Interviewer: The target is an Imm63 family immunity protein from Clostridium.

Target sequence: MKKSAYHYVISEKRQEIKHQVTKNLDELLYSTFKYITFEMACDYEVRNRMEGQDFRRLLFNKQLELINLISEEFSLLLKTEIEVILKKYPFKD

Starting nanobody, numbered sequentially like the target: EVQLVESGGGLVQAGGSLRLSCVASGILRFFLFMAWYRQPPGNERDWVATIEGRKKNYADSVKGRFTVSRDNAKNTLYLQMNSLEPEDTATYYCWDKFFMIWGQGTLVTVSS

Here is the predicted structure of the unmutated complex.
């Protein structure tokens, strides 16, 4: 009983550590792809700039398109971040 | 709220060099649409340099002497100023096009 309880506690700790490592990897991947797709969307917007509208409209739409090709979950996370940004810094057309 | 803080200004002799820094706090961003402006004493704010993604542009008066760059890991925009002249004396500001915000400025004085 005592020996089995010790092994059980160690096994639970290993599961918790594996979960935390997986979460950290997802966070790292999201941050990495957010940067990559933002840089690609920036290059796209600079080349296709539409006068008379807020440049962030084309930028955000392109970044969302690109990151969705990688992960629908990342696209949803990014959309939420964009909504927070736009609440404080609305488009200015 | 995003805030921009410039630093690195000071007094320098003509021919010298300075590197200005602009650090962002608040929402994590990648500084892809940034500019440097300067305001000479008693004059209007003049454009100096722009960085949009990988595209860099400079005012004619600073081409070849100033270099804009960024370090996204540090959320920092830089302006490397070489071969400084007394006419470069000004308060230097960074500007973020994405959020349309200014920093507070850092004073550069170039003496003869």
């Amino acid at each position: 009983m005592k020996k089995s309880a010790y092994h059980y506690v160690i096994s639970e700790k290993r599961q918790e550590i594996k979960h935390q490592v997986t979460k950290n990897l997802d966070e790292l991947l999201y941050s990495t792809f957010k940067y990559i797709t933002f840089e690609m969307a920036c290059d796209y917007e600079v080349r296709n700039r539409m006068e008379g509208q807020d440049f962030r409209r084309l930028l955000f739409n392109k970044q969302l398109e690109l990151i969705n090709l990688i992960s629908e979950e990342f696209s949803l996370l990014l959309k939420t971040e964009i909504e927070v940004i736009l609440k404080k810094y609305p488009f200015k057309d | 709220e995003v805030q921009l803080v410039e630093s690195g200004g000071g007094l320098v002799q003509a021919g010298g060099s300075l590197r200005l820094s602009c650090v962002a706090s608040g929402i994590l961003r990648f500084f892809l649409f940034m500019a440097w402006y300067r305001q000479p004493p008693g004059n209007e704010r003049d454009w100096v340099a722009t960085i949009e993604g990988r595209k860099k542009n400079y005012a004619d008066s600073v081409k070849g002497r100033f270099t804009v760059s960024r370090d996204n890991a540090k959320n920092t925009l830089y302006l490397q100023m070489n071969s400084l002249e007394p006419e470069d004396t000004a308060t230097y500001y960074c500007w973020d096009k994405f959020f349309m915000i200014w920093g507070q400025g850092t004073l550069v004085t170039v003496s003869s």

Designer: All structures here are modeled, and the binding outcomes drawn from them are predictions, not measurements.

Interviewer: What does L32F+F33Y+G53A do to the binder?

Designer: Computed binding goes up sharply. In CDR1, Phe32 keeps leucine's contacts with the target's Phe38, Glu39 and Cys42 and adds Tyr35. Tyr33 still lies against the target's Cys42, Phe55 and Leu59, but also reaches Val46 and hydrogen-bonds to Glu45. In CDR2, Ala53 rests on the target's Cys42 and Asp43, where glycine hardly made contact. Any of these could contribute, and the candidate becomes the parent.

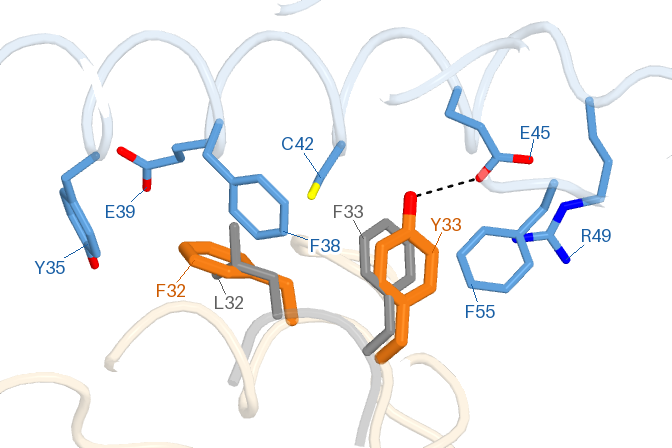
F33Y and L32F near the target's Tyr35, Phe38 and Glu45, with old side chains gray, new ones orange and target residues blue. Dashes in these pictures mark polar contacts in a single prediction; the text goes by what most predictions agree on, which may be fewer bonds.

Interviewer: And F32I+Y33M+E52T?

Designer: It scores far below the parent. No reliable pose emerges, so I can only infer the cost of removing both rings and Glu52's salt bridge to the target's Arg49.

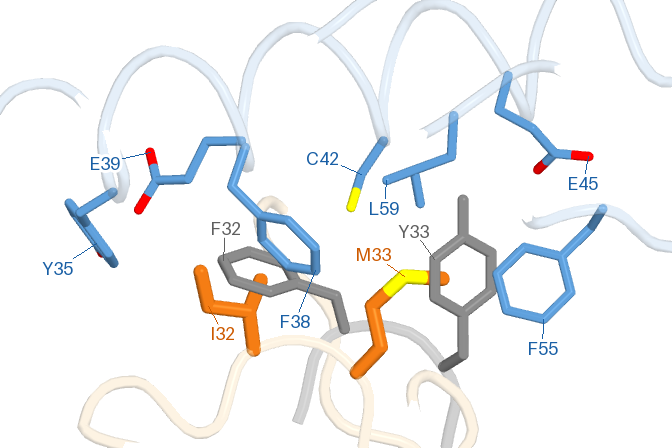
Y33M and F32I beside the target's Phe38, Cys42 and Glu45.

Interviewer: How about L28I+Y33F+F99W?

Designer: It is less likely to bind, by the model. Phe33 keeps the packing but lacks the hydroxyl that bonds to the target's Glu45, a plausible cost. In CDR3, Trp99 also trades the target's Tyr89 for Ile85. Neither residue at binder position 28 makes steady contact.

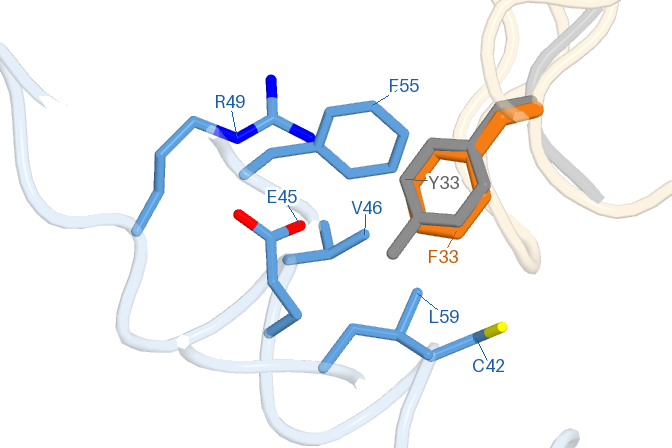
Y33F with the target's Cys42, Glu45 and Phe55.

Interviewer: What happens with Y33R+R54K+F98P?

Designer: Computed binding drops steeply, and the placement is uncertain. The parent's Phe98 sits among the target's Phe38, Phe55, Arg56, Leu59, Phe60 and Ile85, a largely hydrophobic patch that proline probably cannot fill. Tyr33's ring goes too, while lysine preserves the charge that paired Arg54 with the target's Asp43.

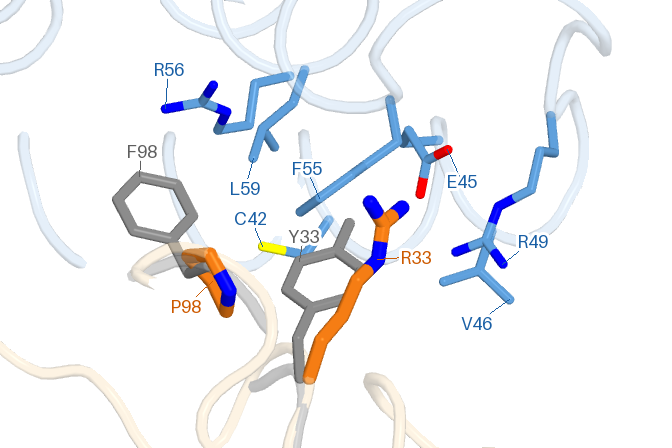
F98P and Y33R, laid onto the parent's pose, near the target's Glu45, Phe55 and Arg56.

Interviewer: Next, R29Y+F32H+Y33H?

Designer: That is predicted to be deleterious. Tyr29 adds the target's Lys34 to arginine's contact with Phe38. However, His32 loses the target's Tyr35, and His33 loses Val46, Leu59 and the Glu45 bond. Smaller, more polar rings seem to cover this surface less well.

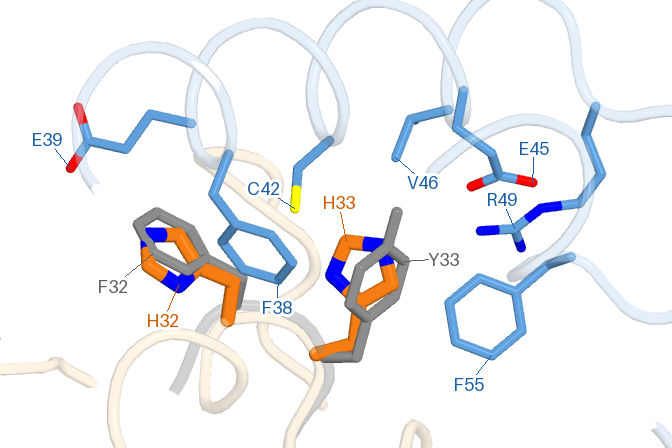
Y33H and F32H facing the target's Phe38, Cys42 and Glu45.

Interviewer: What about Y33A+K97W+F99W?

Designer: The candidate scores far lower and has no dependable pose. Alanine cannot supply Tyr33's packing or hydrogen bond, and two tryptophans may crowd CDR3, though I cannot separate those effects.

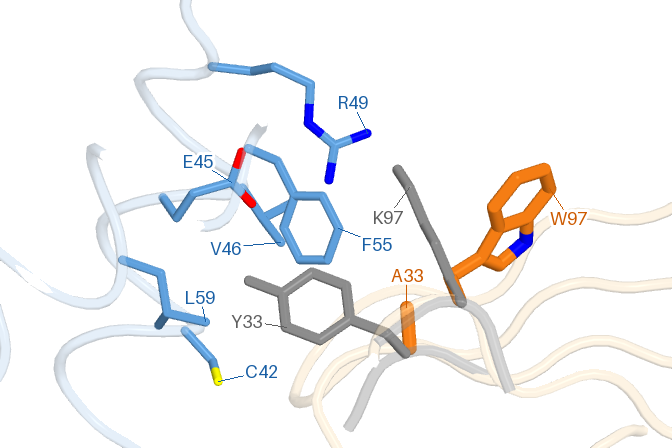
Y33A and K97W, placed on the parent's pose, with the target's Glu45, Arg49 and Phe55.

Interviewer: And R29M+K97I+F98L?

Designer: Computed binding goes down. Ile97 removes a positive charge near the target's Arg49 while still touching Phe55, which should be harmless. But Leu98 keeps only the target's Phe55 and Arg56 from the patch phenylalanine covered, and Met29 merely grazes Phe38. I suspect the lost packing.

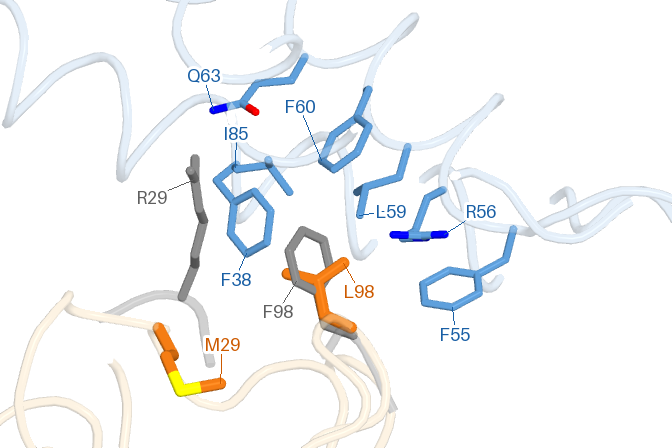
F98L and R29M near the target's Phe38, Phe55 and Arg56.

Interviewer: How does E52R+F98L+F99I fare?

Designer: It is much less likely to bind, by the model, and the pose shifts. Arg52 pairs with the target's Asp43, whereas glutamate paired with Arg49. Leu98 packs only against the target's Phe38, with a backbone hydrogen bond to Arg56, and the binder's Phe32 loses most of its contacts. Ile99 stays on the target's Tyr89. The new salt bridge apparently cannot offset the disruption.

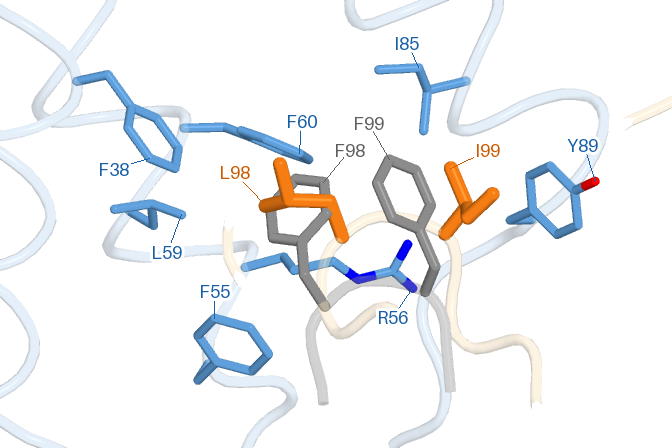
F98L and F99I with the target's Phe38, Arg56 and Tyr89.

Interviewer: What comes of F30Y+F99I?

Designer: It is predicted to be beneficial and becomes the parent. Phe30 had no steady contact in the previous parent, whereas Tyr30 lies against the target's Tyr35 and Phe38. Ile99 keeps the contact with the target's Tyr89. Hydrogen bonds also appear from Tyr33 to the target's Cys42 backbone and from Phe98's backbone to its Arg56. The added aromatic packing may help, but neither replacement is isolated.

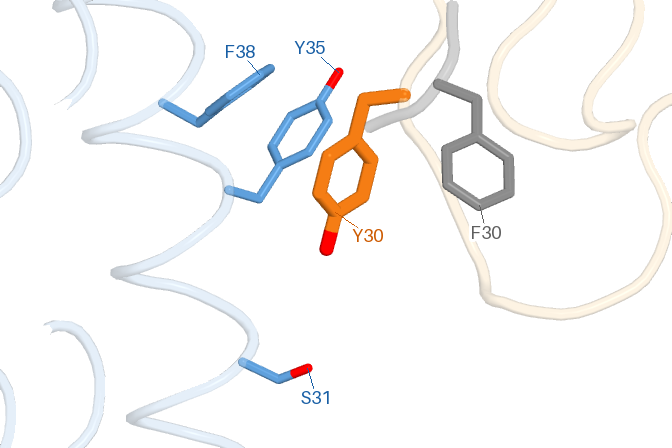
F30Y beside the target's Tyr35 and Phe38, with the old binder laid onto the new pose.

Interviewer: Then E52W+R54N?

Designer: Computed binding falls a long way, with no trustworthy pose. The parent's Glu52 pairs with the target's Arg49, and its Arg54 with Glu39 and Asp43. Neutral replacements cannot form those salt bridges, and tryptophan may also be too bulky.

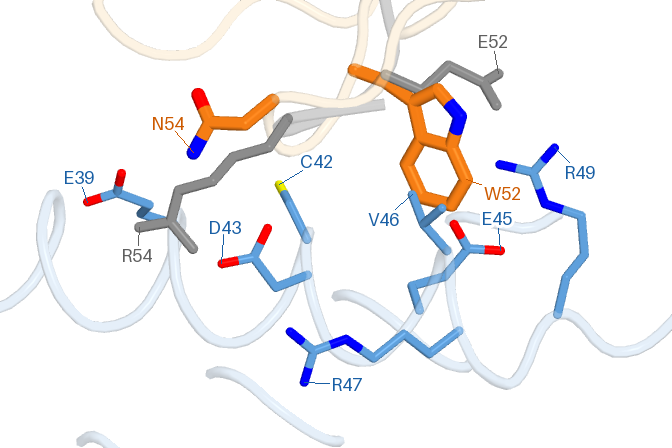
E52W and R54N, overlaid on the parent's pose, near the target's Glu39, Asp43 and Arg49.

Interviewer: And Y33H+A53V?

Designer: This scores far below the parent, and the model cannot place it confidently. Histidine is shorter than the tyrosine that reaches the target's Glu45, and branched valine may not fit where alanine meets Cys42 and Asp43.

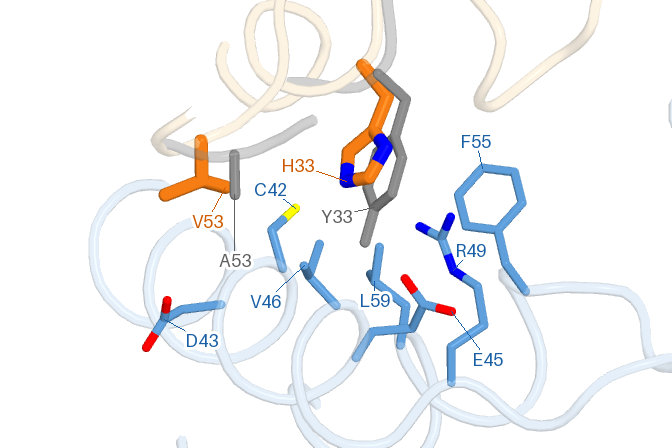
Y33H and A53V by the target's Cys42, Asp43 and Glu45.

Interviewer: What of F32V+E52I+R54H?

Designer: It is predicted to be strongly deleterious, again without a settled pose. Valine offers less surface to the target's Tyr35 and Phe38, and the charged partners at binder positions 52 and 54 are replaced as well, so the cause is unresolved.

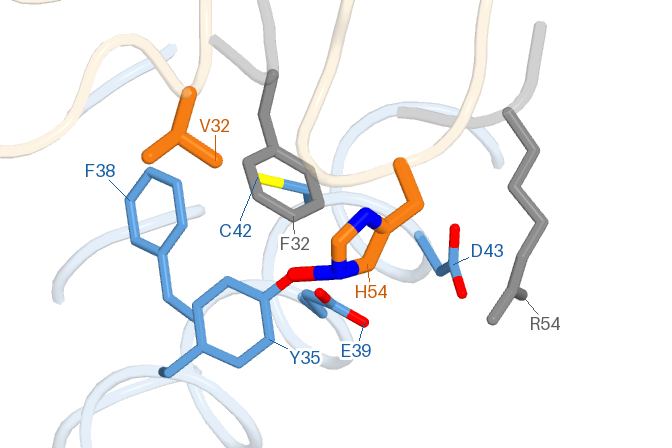
F32V and R54H near the target's Tyr35, Phe38 and Asp43.

Interviewer: How about F32H+R54D?

Designer: Computed binding goes down. His32 gives up the target's Tyr35, which also loses its hydrogen bond with the binder's framework Asn72. Asp54 puts a negative charge beside the target's Asp43, probably turning attraction into repulsion.

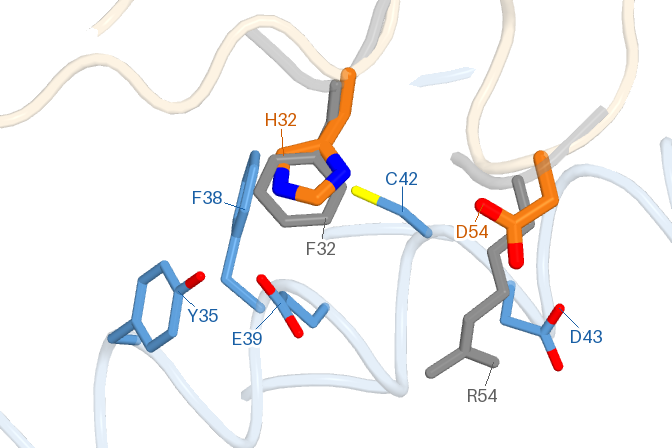
F32H and R54D with the target's Tyr35, Glu39 and Asp43.

Interviewer: And F32L+R54E+F98H?

Designer: It is far less likely to bind, by the model, and its pose is unreliable. Plausible costs are the lost ring at binder position 32, a glutamate facing the target's acidic Glu39 and Asp43, and a polar histidine in Phe98's hydrophobic seat.

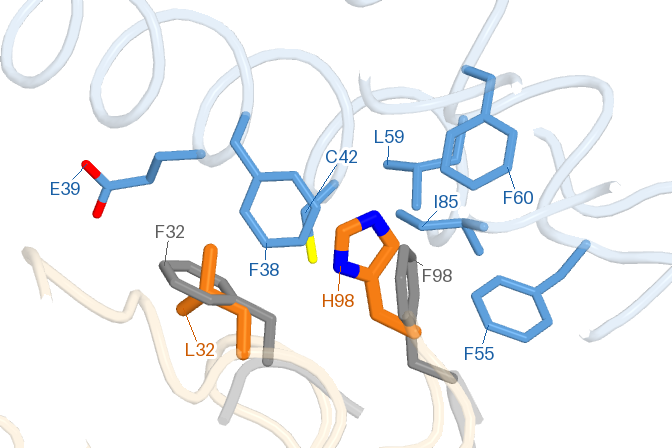
F98H and F32L among the target's Phe38, Phe55 and Phe60.

Interviewer: What does R29S+R54S+N57Y do?

Designer: It scores above the parent and takes its place. Ser54 gives up the salt bridges and only brushes the target's Asp43, so Arg54 appears dispensable. Ser29 grazes the target's Phe38, and position 57 of the binder still makes no steady contact. The binder's Leu28 gains the target's Tyr89, while Tyr33 loses its bond to the Cys42 backbone. These contacts do not clearly explain the gain.

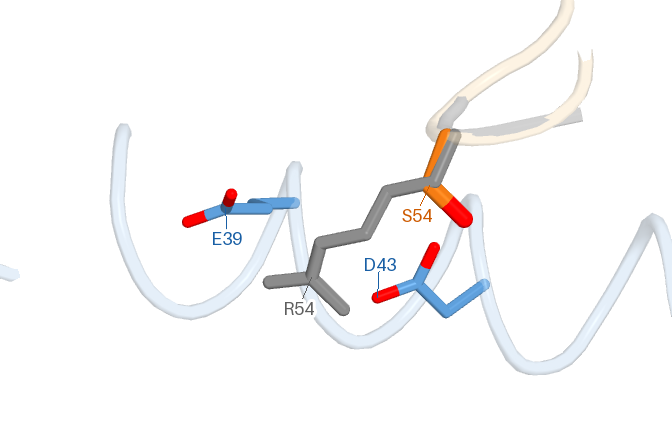
R54S beside the target's Glu39 and Asp43.

Interviewer: Next, L28V+Y30Q+I99L?

Designer: Computed binding drops sharply. Val28 loses leucine's contacts with the target's Ile85 and Tyr89, and Gln30 keeps Tyr35 but loses Phe38. Leu99 still meets the target's Tyr89, so the reduced CDR1 packing seems the likelier cause.

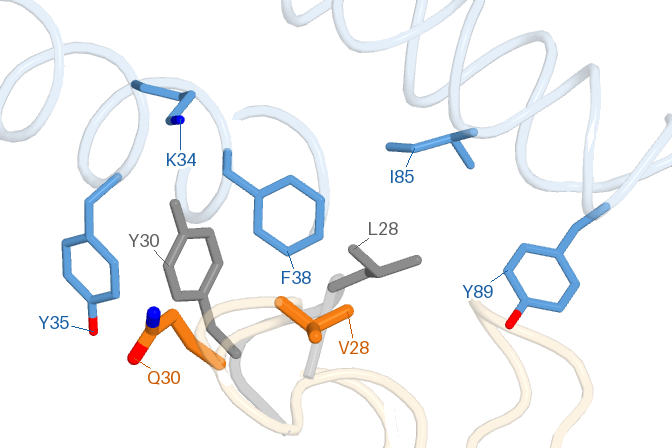
Y30Q and L28V near the target's Tyr35, Phe38, Ile85 and Tyr89.

Interviewer: And F32G+Y33F+K97R?

Designer: That is predicted to be highly deleterious. Gly32 makes no steady contact, Phe33 lacks the bond to the target's Glu45, and Arg97 keeps a positive charge near its Arg49. The binder's Leu28 and Tyr30 also lose contacts, suggesting that CDR1 loosens more widely.

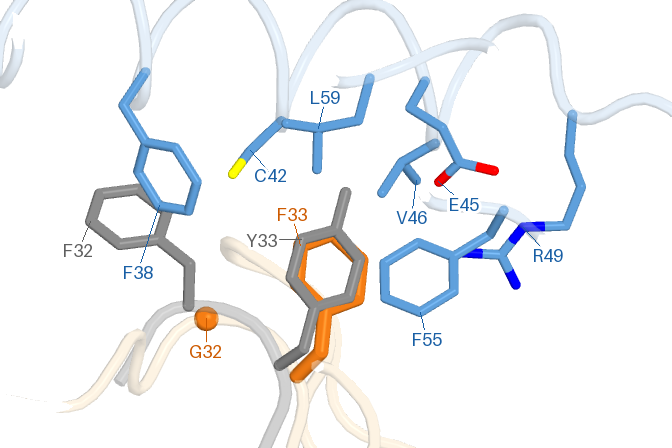
Y33F and F32G with the target's Phe38, Cys42 and Glu45.

Interviewer: What about K55L+K97V+I99Y?

Designer: It scores far lower, though Leu55, Val97 and Tyr99 still touch the target's Val46, Phe55 and Tyr89, respectively. Elsewhere, Leu28 leaves the target's Tyr89, and Phe98 loses its backbone bond to Arg56. That only partly accounts for so large a drop.

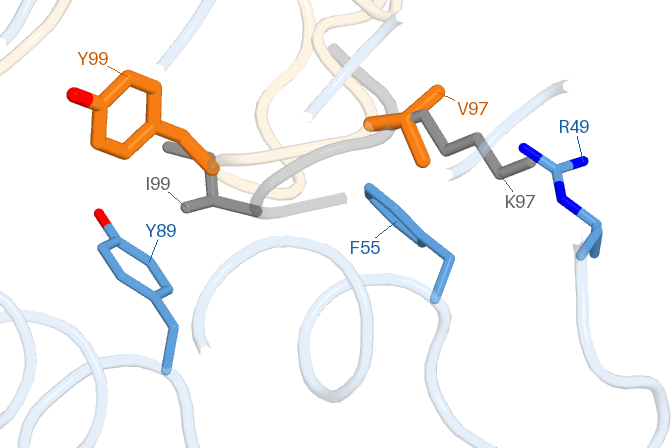
K97V and I99Y near the target's Arg49, Phe55 and Tyr89.

Interviewer: And Y30F+F98L?

Designer: It is much less likely to bind, by the model. Phe30 keeps tyrosine's contacts with the target's Tyr35 and Phe38, whereas Leu98 loses Phe38 and Leu59. The binder's Leu28 also leaves the target's Tyr89. An underfilled patch around Leu98 is my inference, though the missing hydroxyl at position 30 may matter too.

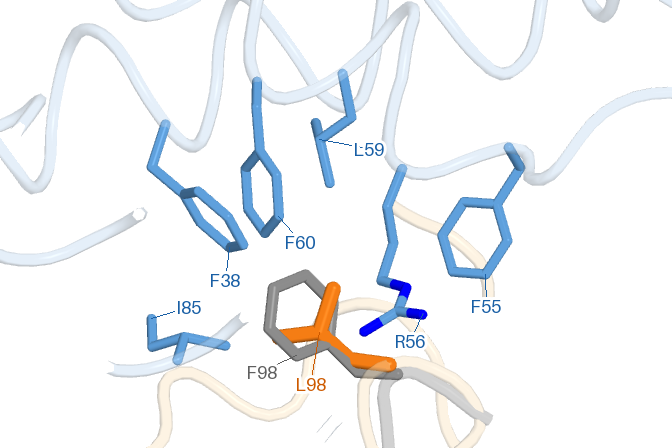
F98L among the target's Phe38, Phe55, Leu59 and Phe60.

Interviewer: Which design comes out best overall?

Designer: The one carrying R29S+F30Y+L32F+F33Y+G53A+R54S+N57Y+F99I. Its computed binding is far above the start's, and its interface is modeled with confidence.

Its sequence: EVQLVESGGGLVQAGGSLRLSCVASGILSYFFYMAWYRQPPGNERDWVATIEASKKYYADSVKGRFTVSRDNAKNTLYLQMNSLEPEDTATYYCWDKFIMIWGQGTLVTVSS

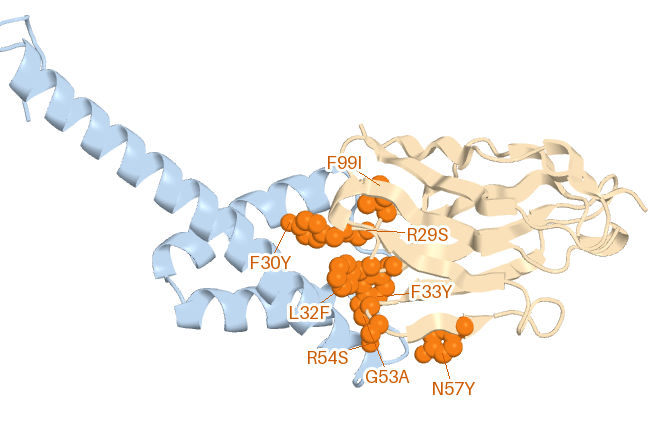
The final complex, with the target pale blue, the binder pale orange and side chains that differ from the start as orange spheres.

Interviewer: What does this target want from a binder?

Designer: The predictions favor aromatic rings against its helices: Tyr30 and Phe32 on the target's Tyr35 and Phe38, Tyr33 on Cys42, Val46 and Phe55 with a hydrogen bond to Glu45, and Phe98 among Phe38, Phe55, Arg56, Leu59 and Phe60. Around them, they favor Glu52 opposite the target's Arg49, a small Ala53 against Cys42 and Asp43, and aliphatic Leu28 and Ile99 on Tyr89.

They disfavor shrinking those rings, dropping Tyr33's hydroxyl, replacing Glu52 or putting an acid at binder position 54, where serine is tolerated. Removing Lys97's charge brings no predicted gain in the combinations tried. Every candidate combines replacements, so each preference remains an inference.